Student: What surface does the binder cover? The target is an SMP-30/gluconolactonase/LRE-like region domain-containing protein from Halomonas, and the binder is a 64-residue minibinder.

Target sequence: MKRLADIGISNGLAFSPDRRWLYHTDSLSRQILRYAFDVGSGTLGKGESWVDLERLGLPGVPDGAAVDSEGCYWSALYGGGRIVRFSSGGELLAEHPVPCPHPTMVAFGGPDLRTLFITTATQHLDAAGKARWPMAGSLLEMKVGVAGLAEPAFGRV

Starting binder: MSEFERALYELFKFIDAYKMTDDDEEARRIAEEFRRYLSENHPDPESPLRKQLVELAREHGLIS

Backbone model:
């Protein structure tokens, strides 16, 4: 079955490493929301706008995402042609262009969890767009300097 | 992954699917699947976890 479906299925949904935060992408509003999570009781606080792509001047819409071991949030910007990394405080740390306009999901993998796998889409590309972006629709890999988290794929069927 | 974390993960998958569809019949089916998920995995209505799942689902329109 799909590797990303097994280890990082995400509509931008991810817990921080210490489980005190739950992040959720709202693609329609171009925001990433954050909920305080109480590990002991299993309750969420109110969702709050944590990152707003429009206010930051970033292109596209936030789609799939993953959190790394330093608590940073990596987001695929569909239509924005890049993967972006946000600090735990919501500050933009890095932008990583990809060779297509439509990255959709990201997940950490590899033996040391330092490989970022990136899915991409061909949707909304005409023939000229597909000729310009021959890698569109491919699964991409990028070596990164920070490890991801062990995914909760255990127990997933 | 804890029971709470798994339950929240599943809930938001249902919420996202529900919000992204324009098809009323598909939305109804997703809501029905969520109710089945609740009855099978969180059957105790007094469970704090189930109460939170229901509250969040209602907030997002997934149940009435």
């Amino acid at each position: 079955m799909k590797r990303l479906a097994d280890i990082g299925i995400s509509n931008g949904l991810a817990f921080s490493p210490d489980r005190r935060w739950l992040y959720h992408t709202d693609s329609l509003s171009r925001q990433i929301l954050r909920y305080a999570f109480d590990v002991g009781s299993g309750t969420l606080g109110k969702g709050e706008s944590w990152v707003d792509l429009e206010r930051l001047g970033l292109p596209g819409v936030p789609d799939g995402a993953a959190v790394d071991s330093e608590g940073c949030y990596w987001s695929a910007l569909y239509g924005g042609g890049r993967i972006v990394r946000f600090s735990s405080g919501g500050e933009l740390l890095a932008e990583h262009p990809v060779p297509c306009p439509h990255p959709t999901m990201v997940a950490f993998g590899g033996p040391d969890l330092r490989t970022l796998f990136i899915t991409t889409a061909t949707q909304h590309l005409d023939a000229a767009g597909k000729a310009r972006w021959p890698m569109a629709g491919s699964l991409l890999e990028m070596k990164v300097g920070v490890a991801g988290l062990a995914e909760p794929a255990f127990g997933r069927v | 992954m804890s029971e709470f974390e798994r339950a929240l993960y599943e809930l938001f998958k249902f919420i996202d699917a529900y919000k992204m569809t324009d098809d009323d019949e598909e939305a109804r089916r997703i809501a029905e699947e969520f109710r089945r998920y609740l009855s099978e995995n969180h059957p105790d209505p007094e469970s704090p976890l189930r109460k939170q799942l229901v509250e969040l689902a209602r907030e997002h329109g997934l149940i009435s």

Tutor: It covers a patch of strands and loops. The binder's first helix lies across the target's Leu13, Phe15, Leu22, Tyr35, Phe37 and Leu44, with Arg19 and His24 as polar partners. Its third helix reaches the target's backbone at Gly42 and Leu44. All structures and binding outcomes here are computer predictions, not measurements.

Student: What does L49V do, in the binder's third helix?

Tutor: It gives a better predicted binder and becomes the parent sequence. Neither leucine nor valine holds a steady target contact, but the binder shifts. Its Phe4 gains the target's Thr43 and Leu44, and its His60 hydrogen-bonds to Tyr35, while its Phe12 loses Leu22 and Leu44. The smaller side chain may let the helices settle differently.

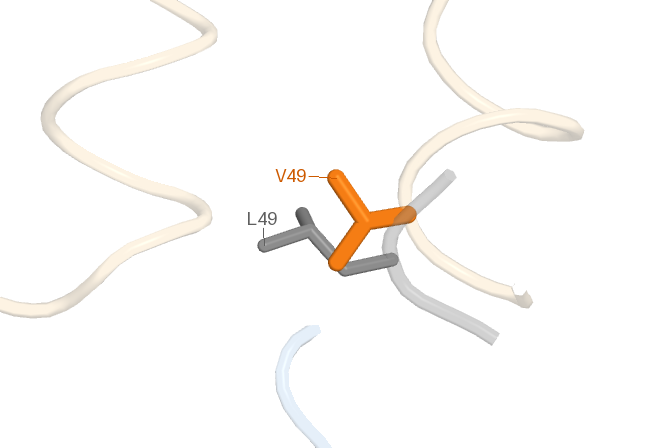
L49V is shown with no target residue near enough to draw; in the close-ups, old side chains are gray, new ones orange and target residues blue. Dashes in these pictures mark polar contacts in a single prediction; only those that persist from model to model count as bonds in the text.

Student: And Q52S, one turn along?

Tutor: It is predicted to strengthen binding, and is kept. Glutamine hydrogen-bonds to the target's backbone at Gly42 and Leu44 and touches Thr43, whereas serine retains only the Gly42 bond. The binder moves again: Phe4 trades the target's Leu44 for Asp38, Leu8 gains Phe15, and Phe12 recovers Leu22. A short polar side chain perhaps lets the first helix fit better.

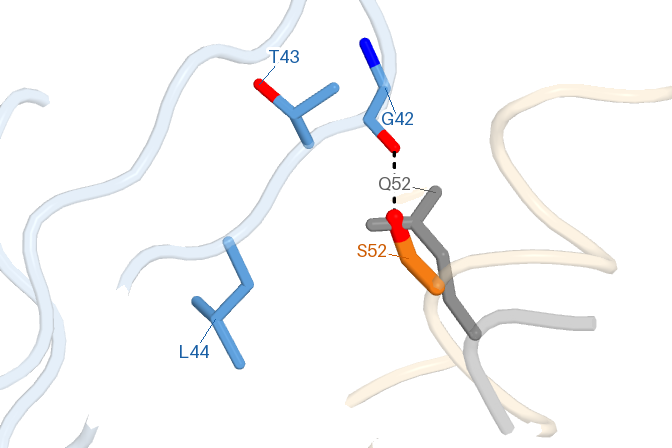
Q52S is shown with the target's Gly42, Thr43 and Leu44.

Student: What about E5D with V49I?

Tutor: That variant is a poorer predicted binder, so the parent sequence stands. In the first helix, Glu5 forms a salt bridge with the target's Arg19 and lies against Phe15, Phe37 and Val39. The shorter aspartate keeps the bridge but exchanges those neighbors for Phe154. Ile49 lacks valine's faint contact with the target's Gly42, and as the binder shifts, its Phe4 loses Asp38, Gly42 and Thr43. Either change could be responsible.

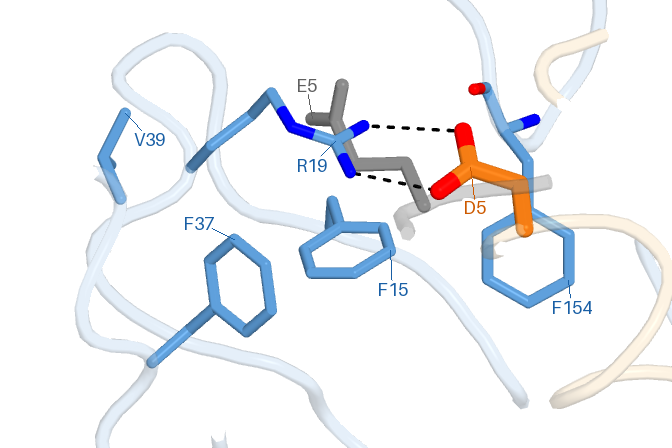
E5D is shown with the target's Phe15, Arg19, Phe37, Val39 and Phe154.

Student: How does E5G fare with P48E?

Tutor: The pair is predicted to weaken binding greatly and is dropped. No reliable bound arrangement emerges, so there are no new contacts to read. Glycine removes the side chain that pairs with the target's Arg19, and tends to destabilize helices. Glutamate replaces a third-helix proline that grazes the target's Ser41 and Gly42. Both are plausible liabilities, and I cannot separate them.

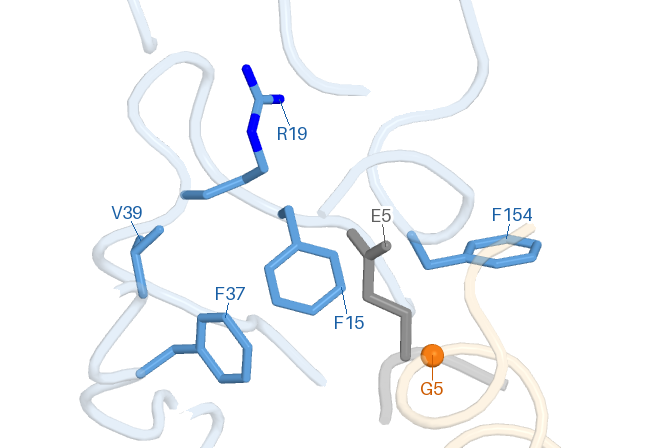
E5G is shown with the target's Phe15, Arg19, Phe37, Val39 and Phe154.

Student: What happens with I30L in the second helix and H42F in the loop after it?

Tutor: Together they are predicted to be beneficial, and both join the parent sequence. Neither position touches the target steadily, before or after. Elsewhere, the binder's Leu8 gains the target's Leu22, and Phe4 loses Asp38. An effect on the binder's own fold is possible, but the contacts do not explain the gain.

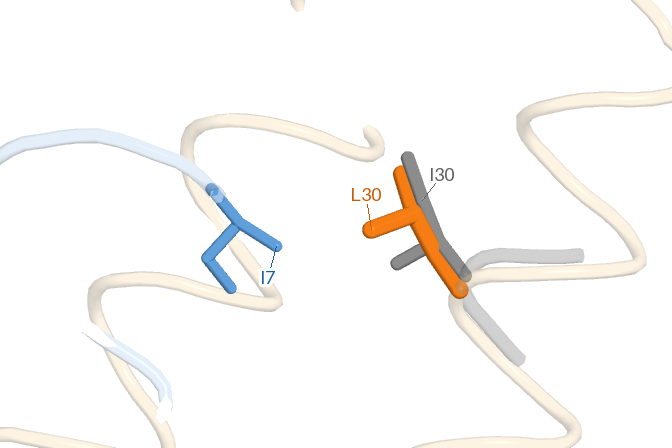
I30L is shown with the target's Ile7.

Student: And E3V with Y37M?

Tutor: Predicted binding is about the same, and neither is adopted. These positions, in the first and second helices, have no lasting target contact with either old or new side chains.

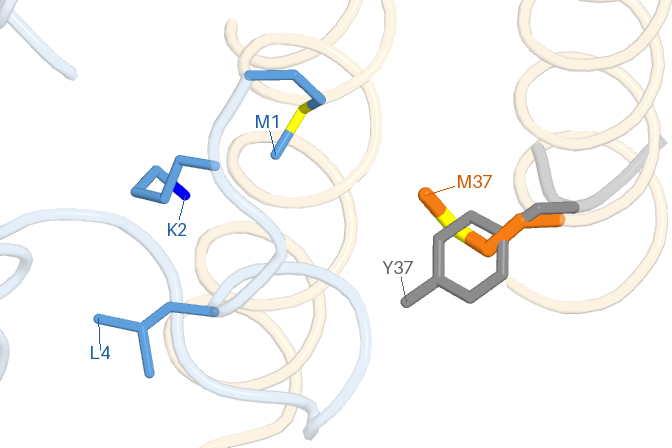
Y37M is shown with the target's Met1, Lys2 and Leu4.

Student: What does E40D do?

Tutor: It is predicted to be neutral and is left out. This second-helix side chain shortens but keeps its charge, and neither version engages the target.

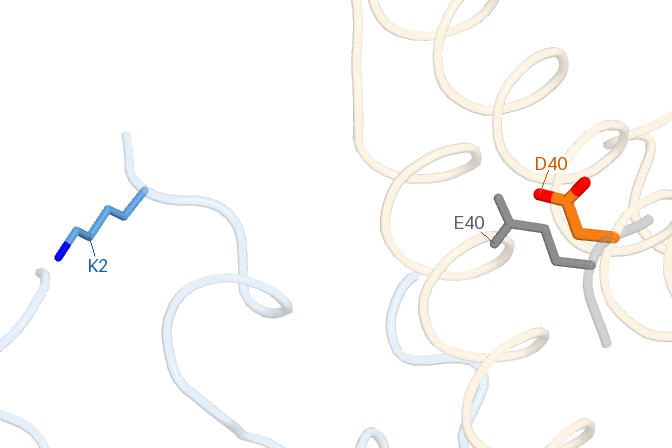
E40D is shown with the target's Lys2.

Student: How about L11V with E59Q?

Tutor: This is a better predicted binder, and both changes carry forward. Position 11 in the first helix stays out of steady contact. In the third helix, Glu59 only brushes the target's Lys46, while Gln59 hydrogen-bonds to the backbone of Gly47. The binder's Ser52 also gains a bond to the target's Leu44 backbone. An amide can both donate and accept hydrogen bonds, which suits exposed backbone, though L11V may contribute too.

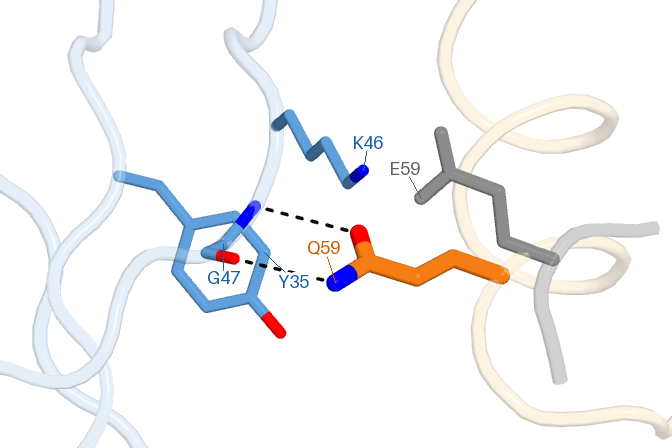
E59Q is shown with the target's Tyr35, Lys46 and Gly47.

Student: What about E10V, in the first helix?

Tutor: The predicted effect is neutral, so the parent sequence stays. Neither glutamate nor valine has a steady target partner. The binder's Asp16 picks up the target's Ser10, without evident benefit.

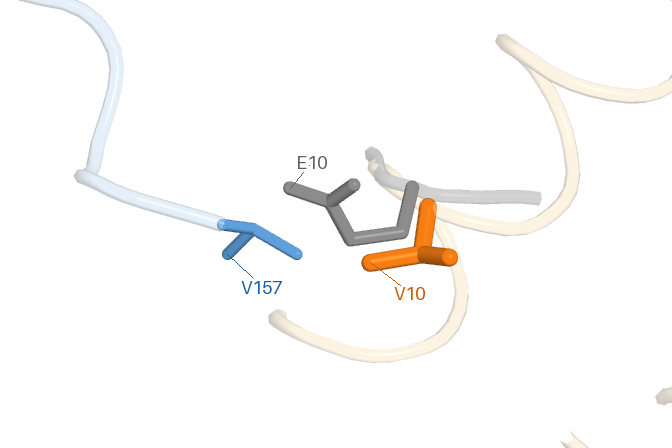
E10V is shown with the target's Val157.

Student: What if V49L restores the original leucine?

Tutor: That is predicted to weaken binding, so valine remains. Leucine presses against the target's Gly42, which valine only skims, and the binder's Pro48 loses its contact with that glycine. The extra bulk may hold this end of the helix away. Valine is now favored over leucine in two different backgrounds.

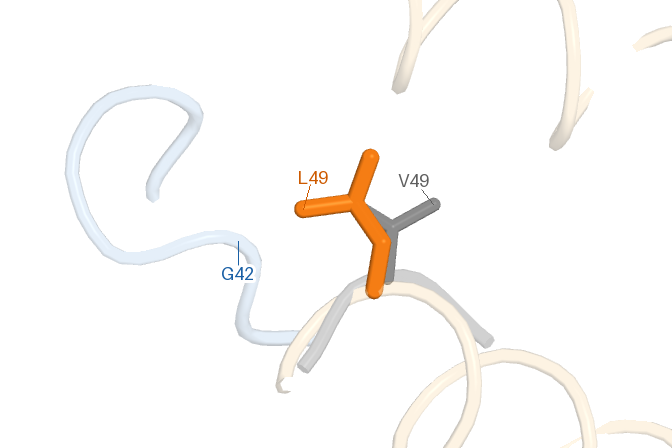
V49L is shown with the target's Gly42.

Student: And F14L?

Tutor: It leaves predicted binding essentially unchanged and is not kept. Neither residue at this first-helix position contacts the target consistently, although the binder's Arg6 gains the target's Phe154.

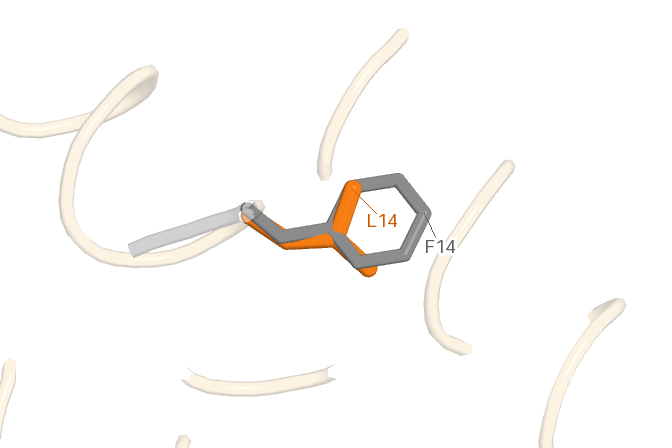
F14L is shown with no target residue close enough to draw.

Student: What does D24E do, in the second helix?

Tutor: This change is predicted to be neutral, and the parent sequence holds. The acid grows longer, but neither length finds a target partner.

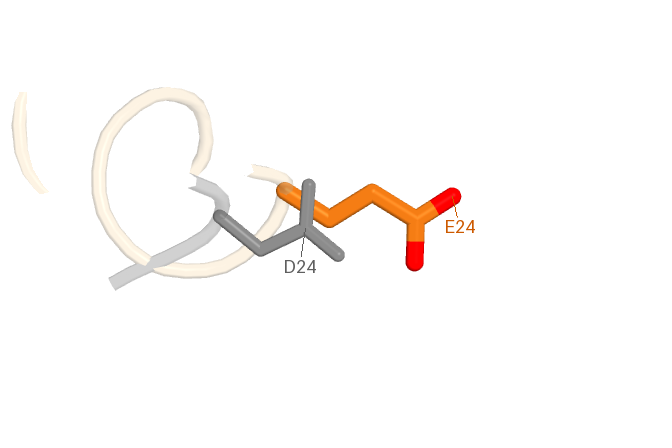
D24E is shown with no target residue in drawing range.

Student: What happens when E10V and F14L are combined?

Tutor: The variant is neither a better nor a poorer predicted binder, and is set aside. As with each change alone, both positions remain without steady target contacts.

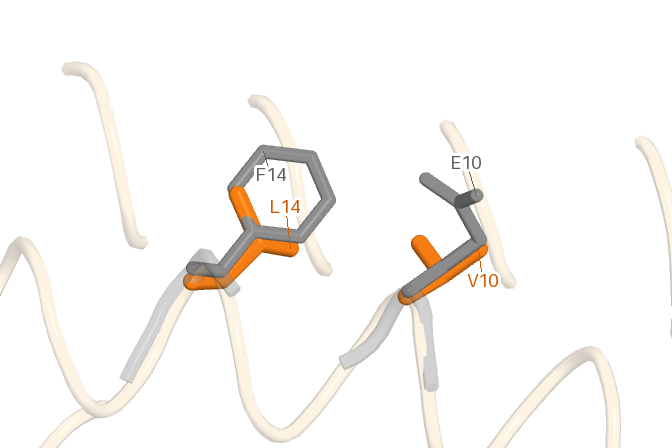
E10V and F14L are shown with no target residue nearby to draw.

Student: How does F4W fare with E10V?

Tutor: It is a far poorer predicted binder and is discarded. The binder's Phe4 nestles against the target's Phe37, Val39, Gly42 and Thr43. Tryptophan keeps these and adds Leu44, but the binder's Pro48 loses Gly42. Val10 still has no partner, and E10V alone is neutral, which points to F4W. The larger ring probably crowds the spot where the first and third helices meet the target, so an added contact need not mean a better fit.

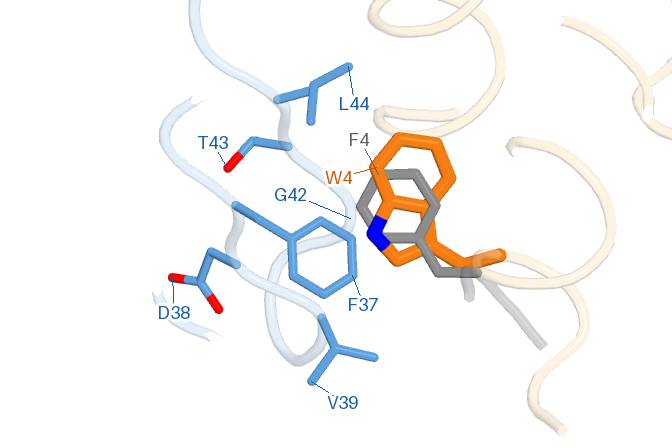
F4W is shown with the target's Phe37, Asp38, Val39, Gly42, Thr43 and Leu44.

Student: And Y18F with D24E?

Tutor: They are predicted to be neutral together, and neither is retained. Removing the hydroxyl at position 18 in the first helix disturbs no steady target contact, and position 24 still makes none. The binder's Tyr9 gains the target's Phe154, to no apparent advantage.

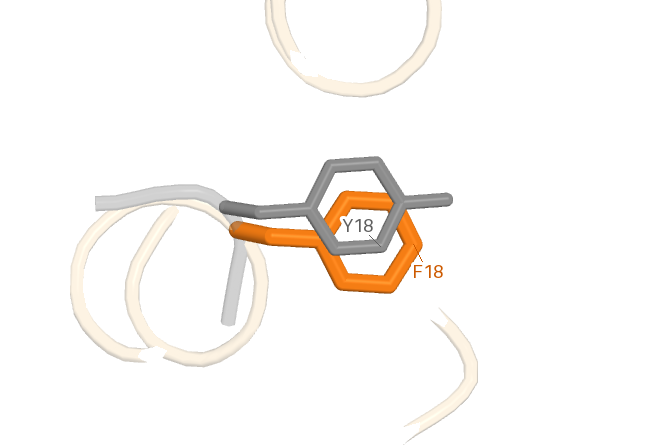
Y18F is shown with no target residue close enough to include.

Student: What about F4L with Q59E?

Tutor: The pair is predicted to be deleterious, so the parent sequence is unchanged. Leu4 keeps the target's Phe37, Gly42 and Thr43 but loses Val39. Glu59 rests against the target's Lys46, giving up glutamine's bond to the Gly47 backbone. The binder's Ser2 gains Val39 and its Leu8 gains Leu44, while Pro48 loses Gly42. Leucine may underfill the site, and a charged carboxylate cannot donate a hydrogen bond, but the blame cannot be divided.

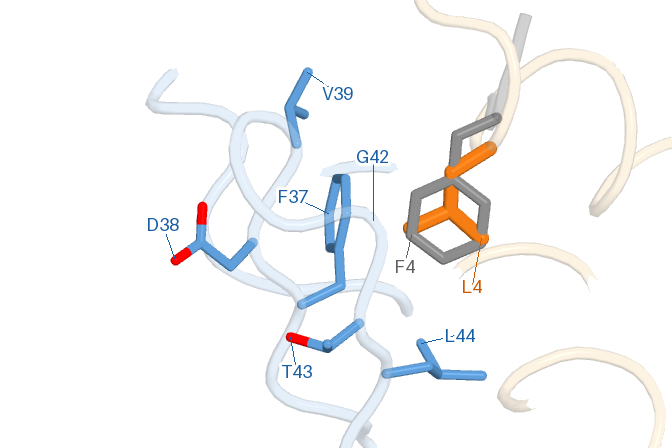
F4L is shown with the target's Phe37, Asp38, Val39, Gly42, Thr43 and Leu44.

Student: Which design comes out best overall?

Tutor: The one carrying L11V, I30L, H42F, L49V, Q52S and E59Q. It is a far better predicted binder than the start, with a confidently modelled interface.

Final binder: MSEFERALYEVFKFIDAYKMTDDDEEARRLAEEFRRYLSENFPDPESPVRKSLVELARQHGLIS

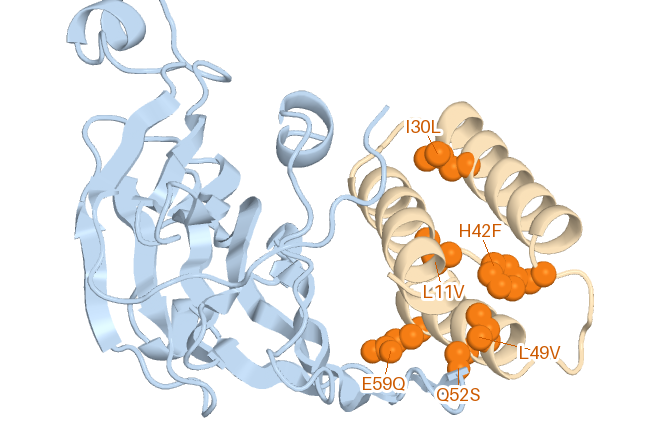
The whole final complex is shown with the target pale blue, the binder pale orange and the side chains that differ from the start as orange spheres.

Student: So what does this target want from a binder?

Tutor: The predictions favor a first helix that lays Phe4, Leu8, Tyr9 and Phe12 over the target's hydrophobic patch of Leu13, Phe15, Leu22, Tyr35 and Phe37. Polar pairs border it: the binder's Glu5 with the target's Arg19, Asp16 with His24, Lys19 with Asp26, and Asp22 with Lys2. Of all these binder positions, only 4 and 5 are varied, so the rest are supported by modelled contacts alone.

On the third helix, they favor compact residues near the target's Gly42, namely Pro48 and Val49, and uncharged hydrogen-bonding side chains, Ser52 and Gln59, facing its backbone at Gly42, Leu44 and Gly47. The binder's Leu56 covers the target's Tyr35 and Leu44, and His60 bonds to Tyr35.

They argue against extra bulk, as with tryptophan at binder position 4 or leucine at 49. Shrinking Phe4, shortening Glu5, replacing Pro48 or putting an acid at 59 also looks unfavorable, though that evidence comes from paired changes. The substitutions at positions 3, 10, 14, 18, 24, 37 and 40, which lack steady target contacts, make little difference to predicted binding.